# Designing an antibody Fv against a DUF1844 protein

The target is a DUF1844 domain-containing protein from Kryptobacter tengchongensis.

Target sequence: MKSMSLFEQLVFILYTQGWEQLGKIPNPITGKIEKKLEEAKFTIDLLDMLKEKTKGNLTEDEIRFLEYSISQLKINYFFEVENERKQKSETTPQNQS

Starting Fv, with heavy and light chains each numbered sequentially: VH: EVQLVQSGAEVKKPGESLKISCKGSGYFFLRYDMHWVRQAPGQRLEWMGSILANPGIPAYNQKFKDRFVFSLDTSVSTAYLQISSLKAEDTAVYYCARFDYSDMDYWGQGTTVTVSS VL: DIQMTQSPSSVSASVGDRVTITCSASQGSSNRLNWYQQKPGKAPKLLIYHASKLQSGVPSRFSGSGSGTDFTLTISSLQPEDFATYYCQYSYYNRSTFGGGTKLEIK

All structures and outcomes here are computed predictions, with no measured affinities behind them.

## Trial 1

Problem: In CDR-H1, heavy Arg31 forms a salt bridge with target Glu8, hydrogen-bonds to the Asp61 backbone and packs against Phe65. What does Arg31→Tyr do?

Solution: The variant ranks lower and has no reliable pose. Losing the positive charge beside Glu8 is a plausible cause.

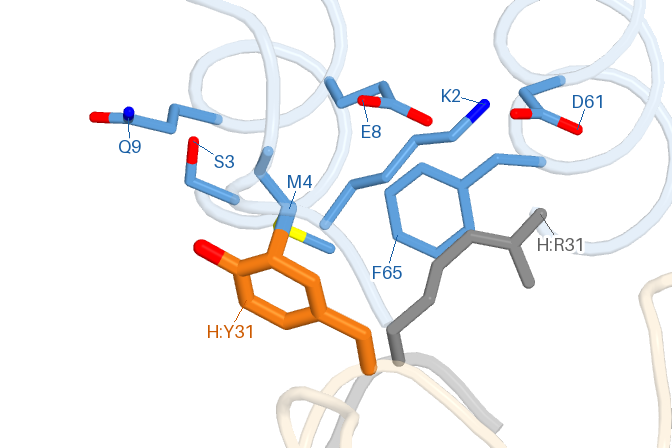
Heavy Arg31→Tyr near target Glu8, Asp61 and Phe65, with the old side chain gray, the new one orange and target residues blue. Here and below, any dashes link polar atoms that lie close in one sampled model; the description keeps to bonds found in a majority of the models.

## Trial 2

Problem: In CDR-H2, heavy Leu52 contacts target Trp19 and Gln72, and heavy Pro55 contacts Trp19 and Ile25. In CDR-H3, heavy Asp100 and Asp103 form salt bridges with target Arg64. How does Leu52→Gln + Pro55→Tyr + Asp100→Tyr + Asp103→Gln fare?

Solution: It is inferior by the score. The model cannot place it confidently, and no single change can be blamed.

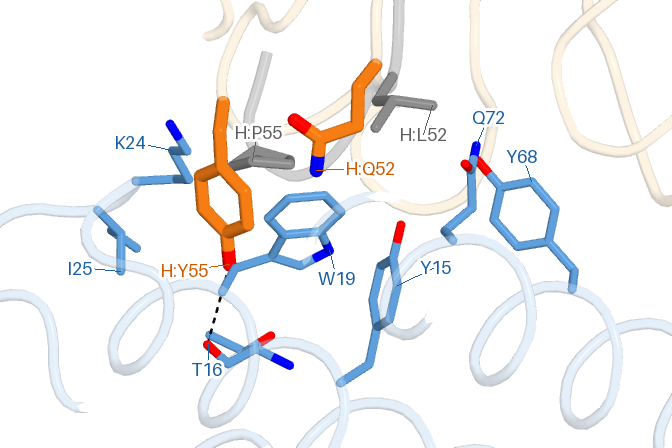
Heavy Pro55→Tyr and Leu52→Gln with target Trp19, Ile25 and Gln72.

## Trial 3

Problem: What happens with heavy Asp100→Asn + Asp103→Phe alone, replacing the salt-bridge partners of target Arg64?

Solution: The modelled interface improves, and this becomes the running best. Heavy Asn100 hydrogen-bonds to Arg64, and both new residues pack against it, although heavy Asn54 loses target Phe12 and light Tyr49 loses Arg64. Arginine's flat charged group can stack on an aromatic ring, which may help, but the changes share the credit.

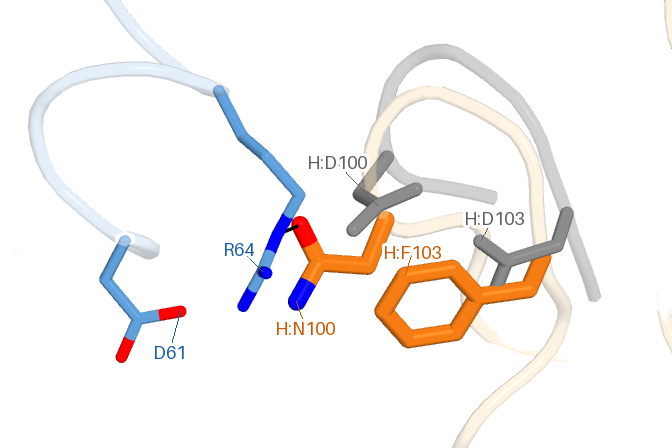
Heavy Asp100→Asn and Asp103→Phe with target Asp61 and Arg64.

## Trial 4

Problem: Heavy Arg31 now packs against target Met4 as well as Phe65, alongside its bonds to Glu8 and the Asp61 backbone. How does Arg31→Lys compare?

Solution: Lysine is predicted to be beneficial and is carried forward. It keeps the salt bridge and packing but drops the backbone hydrogen bond. Heavy Phe99 gains target Tyr68 and heavy Tyr101 gains Phe65, while contacts with target Gln72 and Glu67 lapse. A slimmer cation may let neighbouring residues settle better.

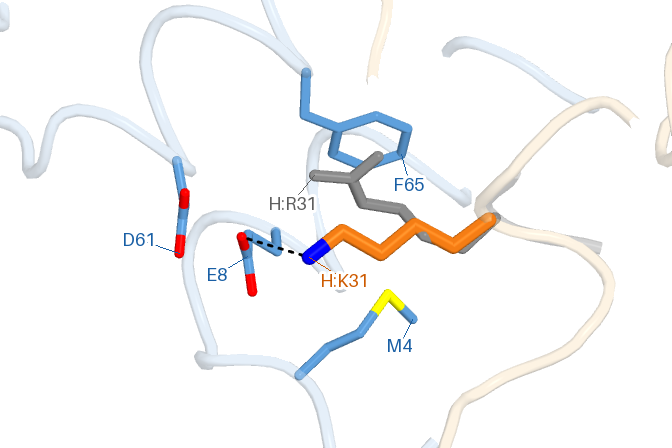
Heavy Arg31→Lys with target Met4, Glu8, Asp61 and Phe65.

## Trial 5

Problem: Light Tyr93, in CDR-L3, lies against target Ser71 and Ile75. What is the effect of Tyr93→Leu?

Solution: The variant ranks higher and becomes the running best. Leucine touches the same residues, while heavy Ile57 loses target Trp19. An aliphatic side chain may suit Ile75, but the contacts do not explain the gain.

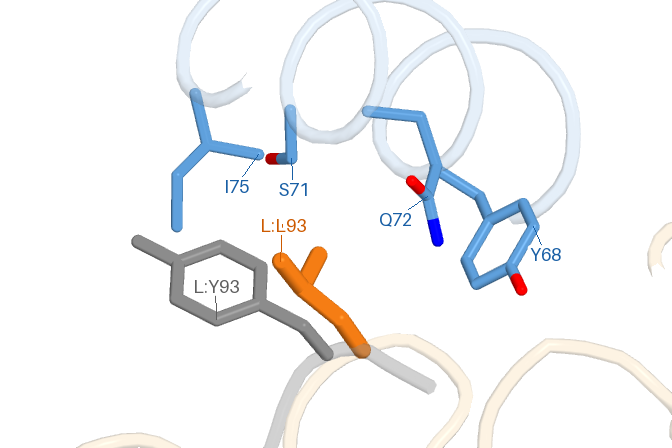
Light Tyr93→Leu with target Ser71 and Ile75.

## Trial 6

Problem: Heavy Asp33, in CDR-H1, both hydrogen-bonds to and packs against target Tyr68. What follows from Asp33→Gly?

Solution: A much weaker binder is expected, and no dependable pose emerges. Glycine has no side chain to accept a hydrogen bond and may also loosen the loop, so Asp33 probably serves as an anchor.

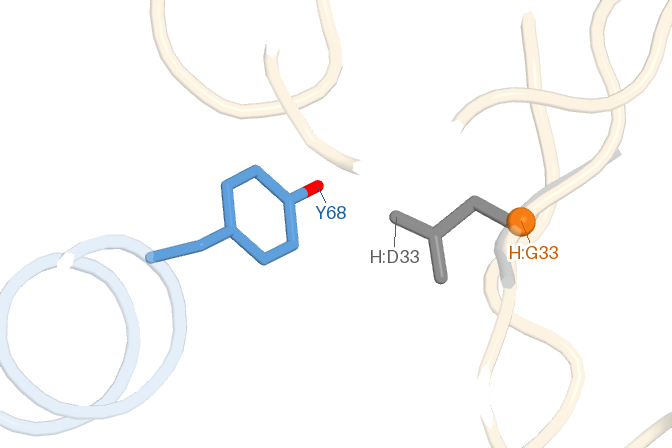
Heavy Asp33→Gly, overlaid on the earlier design's pose, with target Tyr68.

## Trial 7

Problem: Heavy Phe28, in CDR-H1, packs against target Met1, Met4 and Phe12, and its backbone bonds to Ser3. Heavy Lys31 pairs with target Glu8, heavy Pro55 meets Trp19 and Ile25, and heavy Tyr101 contacts Arg64, Phe65 and Tyr68. How does Phe28→Trp + Lys31→Leu + Pro55→Met + Tyr101→Leu rank?

Solution: It ranks far lower, with its placement uncertain. Removing the charge at heavy 31 may contribute, as in trial 1, but any of the changes could matter.

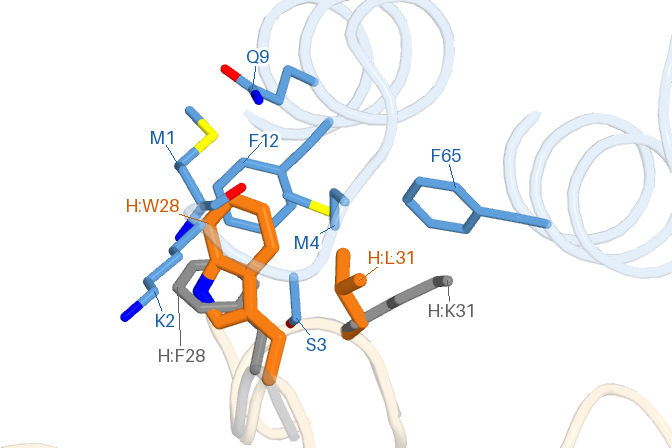
Heavy Phe28→Trp and Lys31→Leu, overlaid on the earlier design's pose, with target Met4, Phe12 and Phe65.

## Trial 8

Problem: Heavy Pro55 rests against target Trp19 and Ile25. What does Pro55→Thr do?

Solution: The change is predicted to be neutral, so proline stays. Threonine makes the same contacts, suggesting that another compact residue can replace the ring.

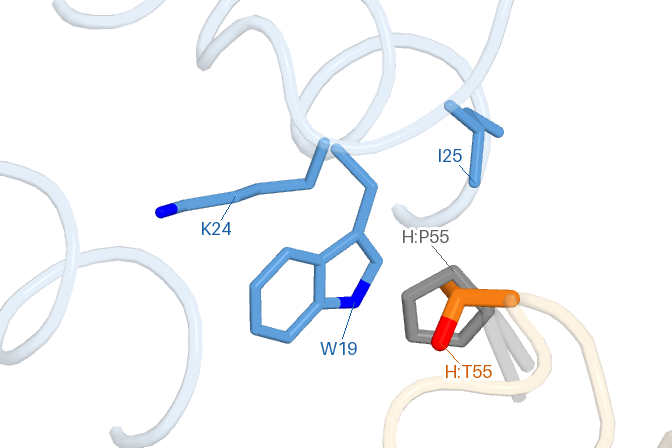
Heavy Pro55→Thr with target Trp19, Lys24 and Ile25.

## Trial 9

Problem: Heavy Tyr27 grazes target Ser3, heavy Asp33 bonds to Tyr68, and heavy Tyr101 covers Arg64, Phe65 and Tyr68. Light Leu93 meets target Ser71 and Ile75. What comes of heavy Tyr27→Gln + Asp33→Asn + Tyr101→Gln + light Leu93→Ile?

Solution: The variant is far inferior by the score and lacks a trustworthy pose. Losing both a charge and a ring beside target Tyr68 is a possible, untested explanation.

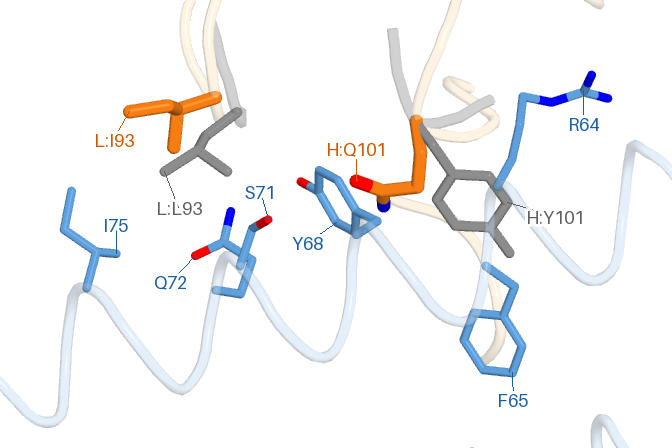
Heavy Tyr101→Gln and light Leu93→Ile, overlaid on the earlier design's pose, with target Arg64, Phe65, Tyr68 and Ile75.

## Trial 10

Problem: Heavy Asp33 and Tyr101 both contact target Tyr68, and Tyr101 also reaches Arg64 and Phe65. How does Asp33→Arg + Tyr101→Gly fare?

Solution: The pair is predicted to be strongly deleterious, and its position cannot be modelled with confidence. Arginine puts a long cation where a short acid sat, and glycine removes a packing ring. Either could account for the loss.

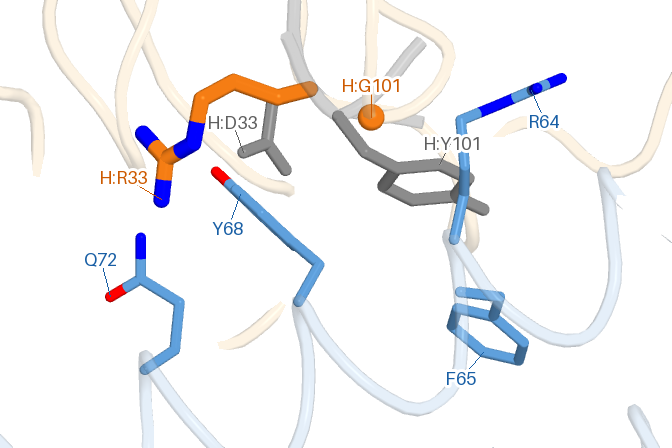
Heavy Tyr101→Gly and Asp33→Arg, overlaid on the earlier design's pose, with target Arg64, Phe65 and Tyr68.

## Trial 11

Problem: What happens with heavy Pro55→Trp, at the position touching target Trp19 and Ile25?

Solution: The modelled interface deteriorates sharply. Tryptophan adds target Thr16, and heavy Ile57 regains Trp19. However, heavy Phe28, Lys31 and Asp33 lose their packing on target Phe12, Phe65 and Tyr68, respectively. Since threonine is tolerated, bulk is the likely problem, perhaps levering CDR-H1 out of place.

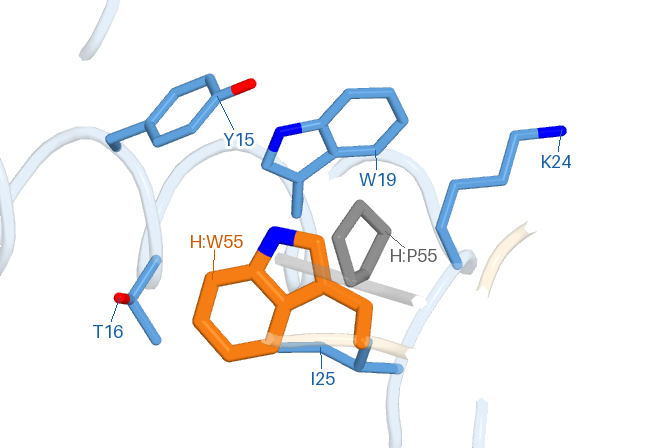
Heavy Pro55→Trp with target Thr16, Trp19 and Ile25.

## Trial 12

Problem: Heavy Leu52 contacts target Trp19 and Gln72, while heavy Asn54 packs against Phe12 and Tyr15 and hydrogen-bonds to Thr16. Heavy Ile57 touches target Lys24, and heavy Tyr101 covers Arg64, Phe65 and Tyr68. How does Leu52→Ile + Asn54→Val + Ile57→Leu + Tyr101→Phe compare?

Solution: This is expected to be a stronger binder and becomes the running best. Heavy Val54 packs against target Phe12 and Thr16, with backbone hydrogen bonds to Tyr15 and Trp19. Heavy Leu57 meets Trp19, heavy Ile52 only brushes Tyr15 and Gln72, and heavy Pro55 trades Ile25 for Lys24. Heavy Phe101 keeps the tyrosine's contacts. Compact nonpolar residues may suit this aromatic surface, though no change is isolated.

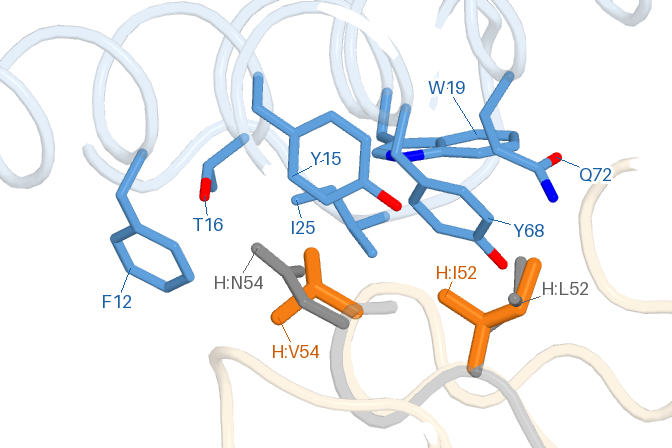
Heavy Asn54→Val and Leu52→Ile with target Phe12, Tyr15, Thr16 and Trp19.

## Trial 13

Problem: Heavy Phe28 lies against target Met1, Met4 and Phe12. Heavy Phe103 and light His50, in CDR-L2, contact target Arg64, and light framework residue Tyr49 hydrogen-bonds to Glu60. What does heavy Phe28→Leu + Phe103→Thr + light Tyr49→Met + His50→Leu do?

Solution: It ranks far below the running best. Heavy Leu28 keeps only the target methionines, light Met49 shifts to Arg64, and heavy Thr103 and light Leu50 make no lasting contact. Heavy Leu30 also loses target Phe12, and hydrogen bonds to Tyr15 and Arg64 disappear. Removing these rings together probably leaves several patches poorly covered.

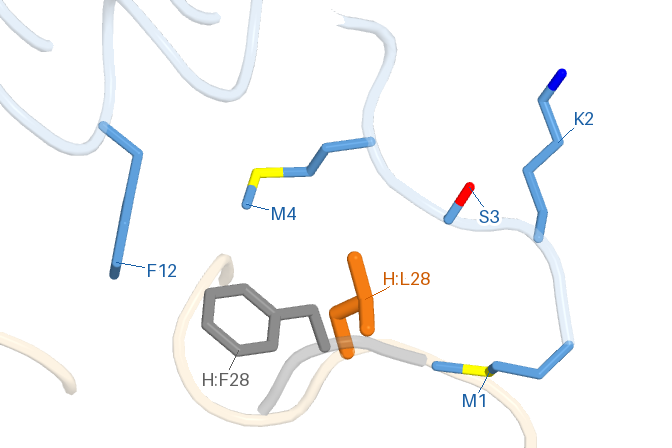
Heavy Phe28→Leu with target Met1, Met4 and Phe12.

## Trial 14

Problem: Heavy Pro55 contacts target Trp19 and Lys24, heavy Phe103 and light His50 contact Arg64, and light Tyr92 skims Ile75. What results from heavy Pro55→Glu + Phe103→Met + light His50→Ile + Tyr92→Trp?

Solution: A far weaker binder is expected. Heavy Glu55 keeps proline's contacts without forming a salt bridge to Lys24. Heavy Met103 hardly reaches Arg64, and neither new light residue holds a contact. CDR-H2 gains some packing but loses its hydrogen bond to target Tyr15, while contacts with Phe65 and Ser71 lapse. Thinner cover around Arg64 may again contribute.

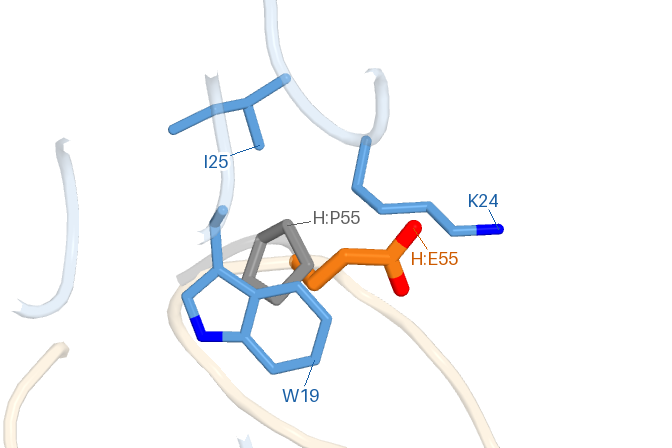
Heavy Pro55→Glu with target Trp19, Lys24 and Ile25.

## Trial 15

Problem: Heavy Tyr27 grazes target Ser3, and heavy Val54 sits against Phe12 and Thr16 with backbone bonds to Tyr15 and Trp19. Heavy Phe103 touches target Arg64, and light Leu93 touches Ser71 and Ile75. How does heavy Tyr27→Phe + Val54→Phe + Phe103→Ala + light Leu93→Ile fare?

Solution: The modelled interface deteriorates greatly. Heavy Phe27 still grazes Ser3, and heavy Phe54 extends its packing to Trp19 and Ile25 but loses the backbone bonds. Light Ile93 adds target Tyr68 and Gln72, and light Asn94 bonds to Gln72. Heavy Ala103 has no steady contact, and heavy Asn100 loses its bond to Arg64. The added packing apparently cannot offset such losses.

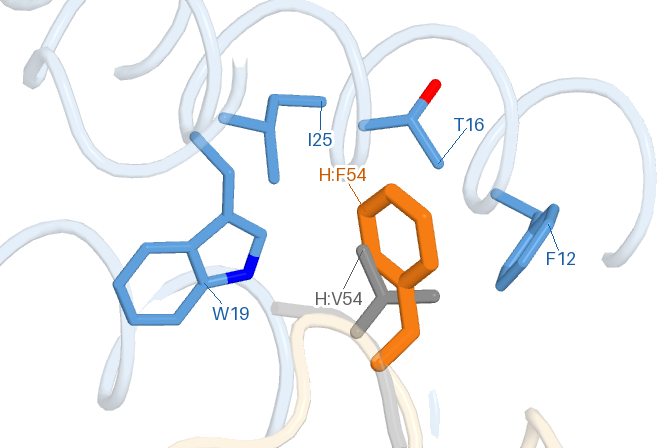
Heavy Val54→Phe with target Phe12, Thr16, Trp19 and Ile25.

## Trial 16

Problem: Heavy Leu57 packs against target Trp19. What is the effect of Leu57→Met?

Solution: The two rank about equally, so leucine stays. Methionine also meets Trp19, suggesting that either medium-sized nonpolar side chain fits.

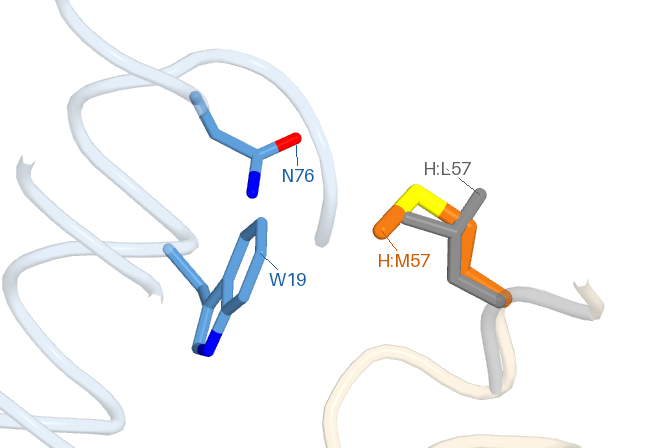
Heavy Leu57→Met with target Trp19 and Asn76.

## What this target wants

The overall best design comes from trial 12. It carries heavy Arg31→Lys + Leu52→Ile + Asn54→Val + Ile57→Leu + Asp100→Asn + Tyr101→Phe + Asp103→Phe + light Tyr93→Leu. It ranks far above the start, with a confidently predicted interface.

Final sequence: VH: EVQLVQSGAEVKKPGESLKISCKGSGYFFLKYDMHWVRQAPGQRLEWMGSIIAVPGLPAYNQKFKDRFVFSLDTSVSTAYLQISSLKAEDTAVYYCARFNFSFMDYWGQGTTVTVSS VL: DIQMTQSPSSVSASVGDRVTITCSASQGSSNRLNWYQQKPGKAPKLLIYHASKLQSGVPSRFSGSGSGTDFTLTISSLQPEDFATYYCQYSYLNRSTFGGGTKLEIK

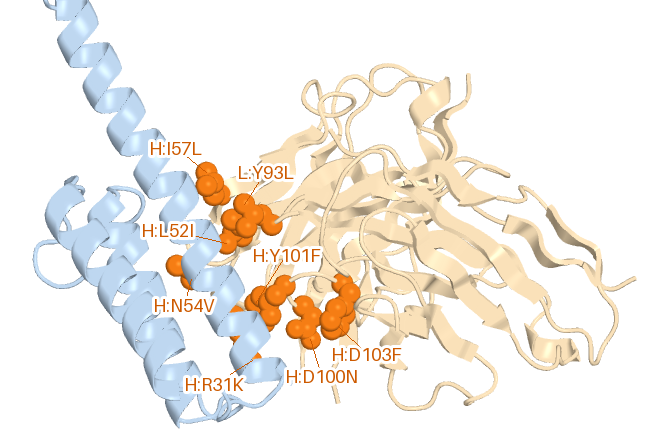
The final complex, with the target pale blue, the binder pale orange and side chains that differ from the start as orange spheres.

The predictions favor nonpolar packing held by polar anchors. In CDR-H1, they favor lysine at heavy 31 for target Glu8 and aspartate at heavy 33 for Tyr68, with heavy Phe28 and Leu30 covering Phe12. Around target Trp19, they favor compact residues at heavy 54 and 55, and leucine or methionine at heavy 57.

Target Arg64 is best served in these models by heavy Asn100, the rings of heavy Phe101 and Phe103, and light His50, although much of that evidence comes from combined changes. Heavy Phe99 and Phe101 also cover target Tyr68. Light Tyr49 and Lys53 bond to target Glu60, and leucine is preferred to tyrosine at light 93, beside target Ile75.

The predictions argue against removing the charge at heavy 31, replacing heavy Asp33, placing a bulky ring at heavy 55, or stripping the rings around target Arg64.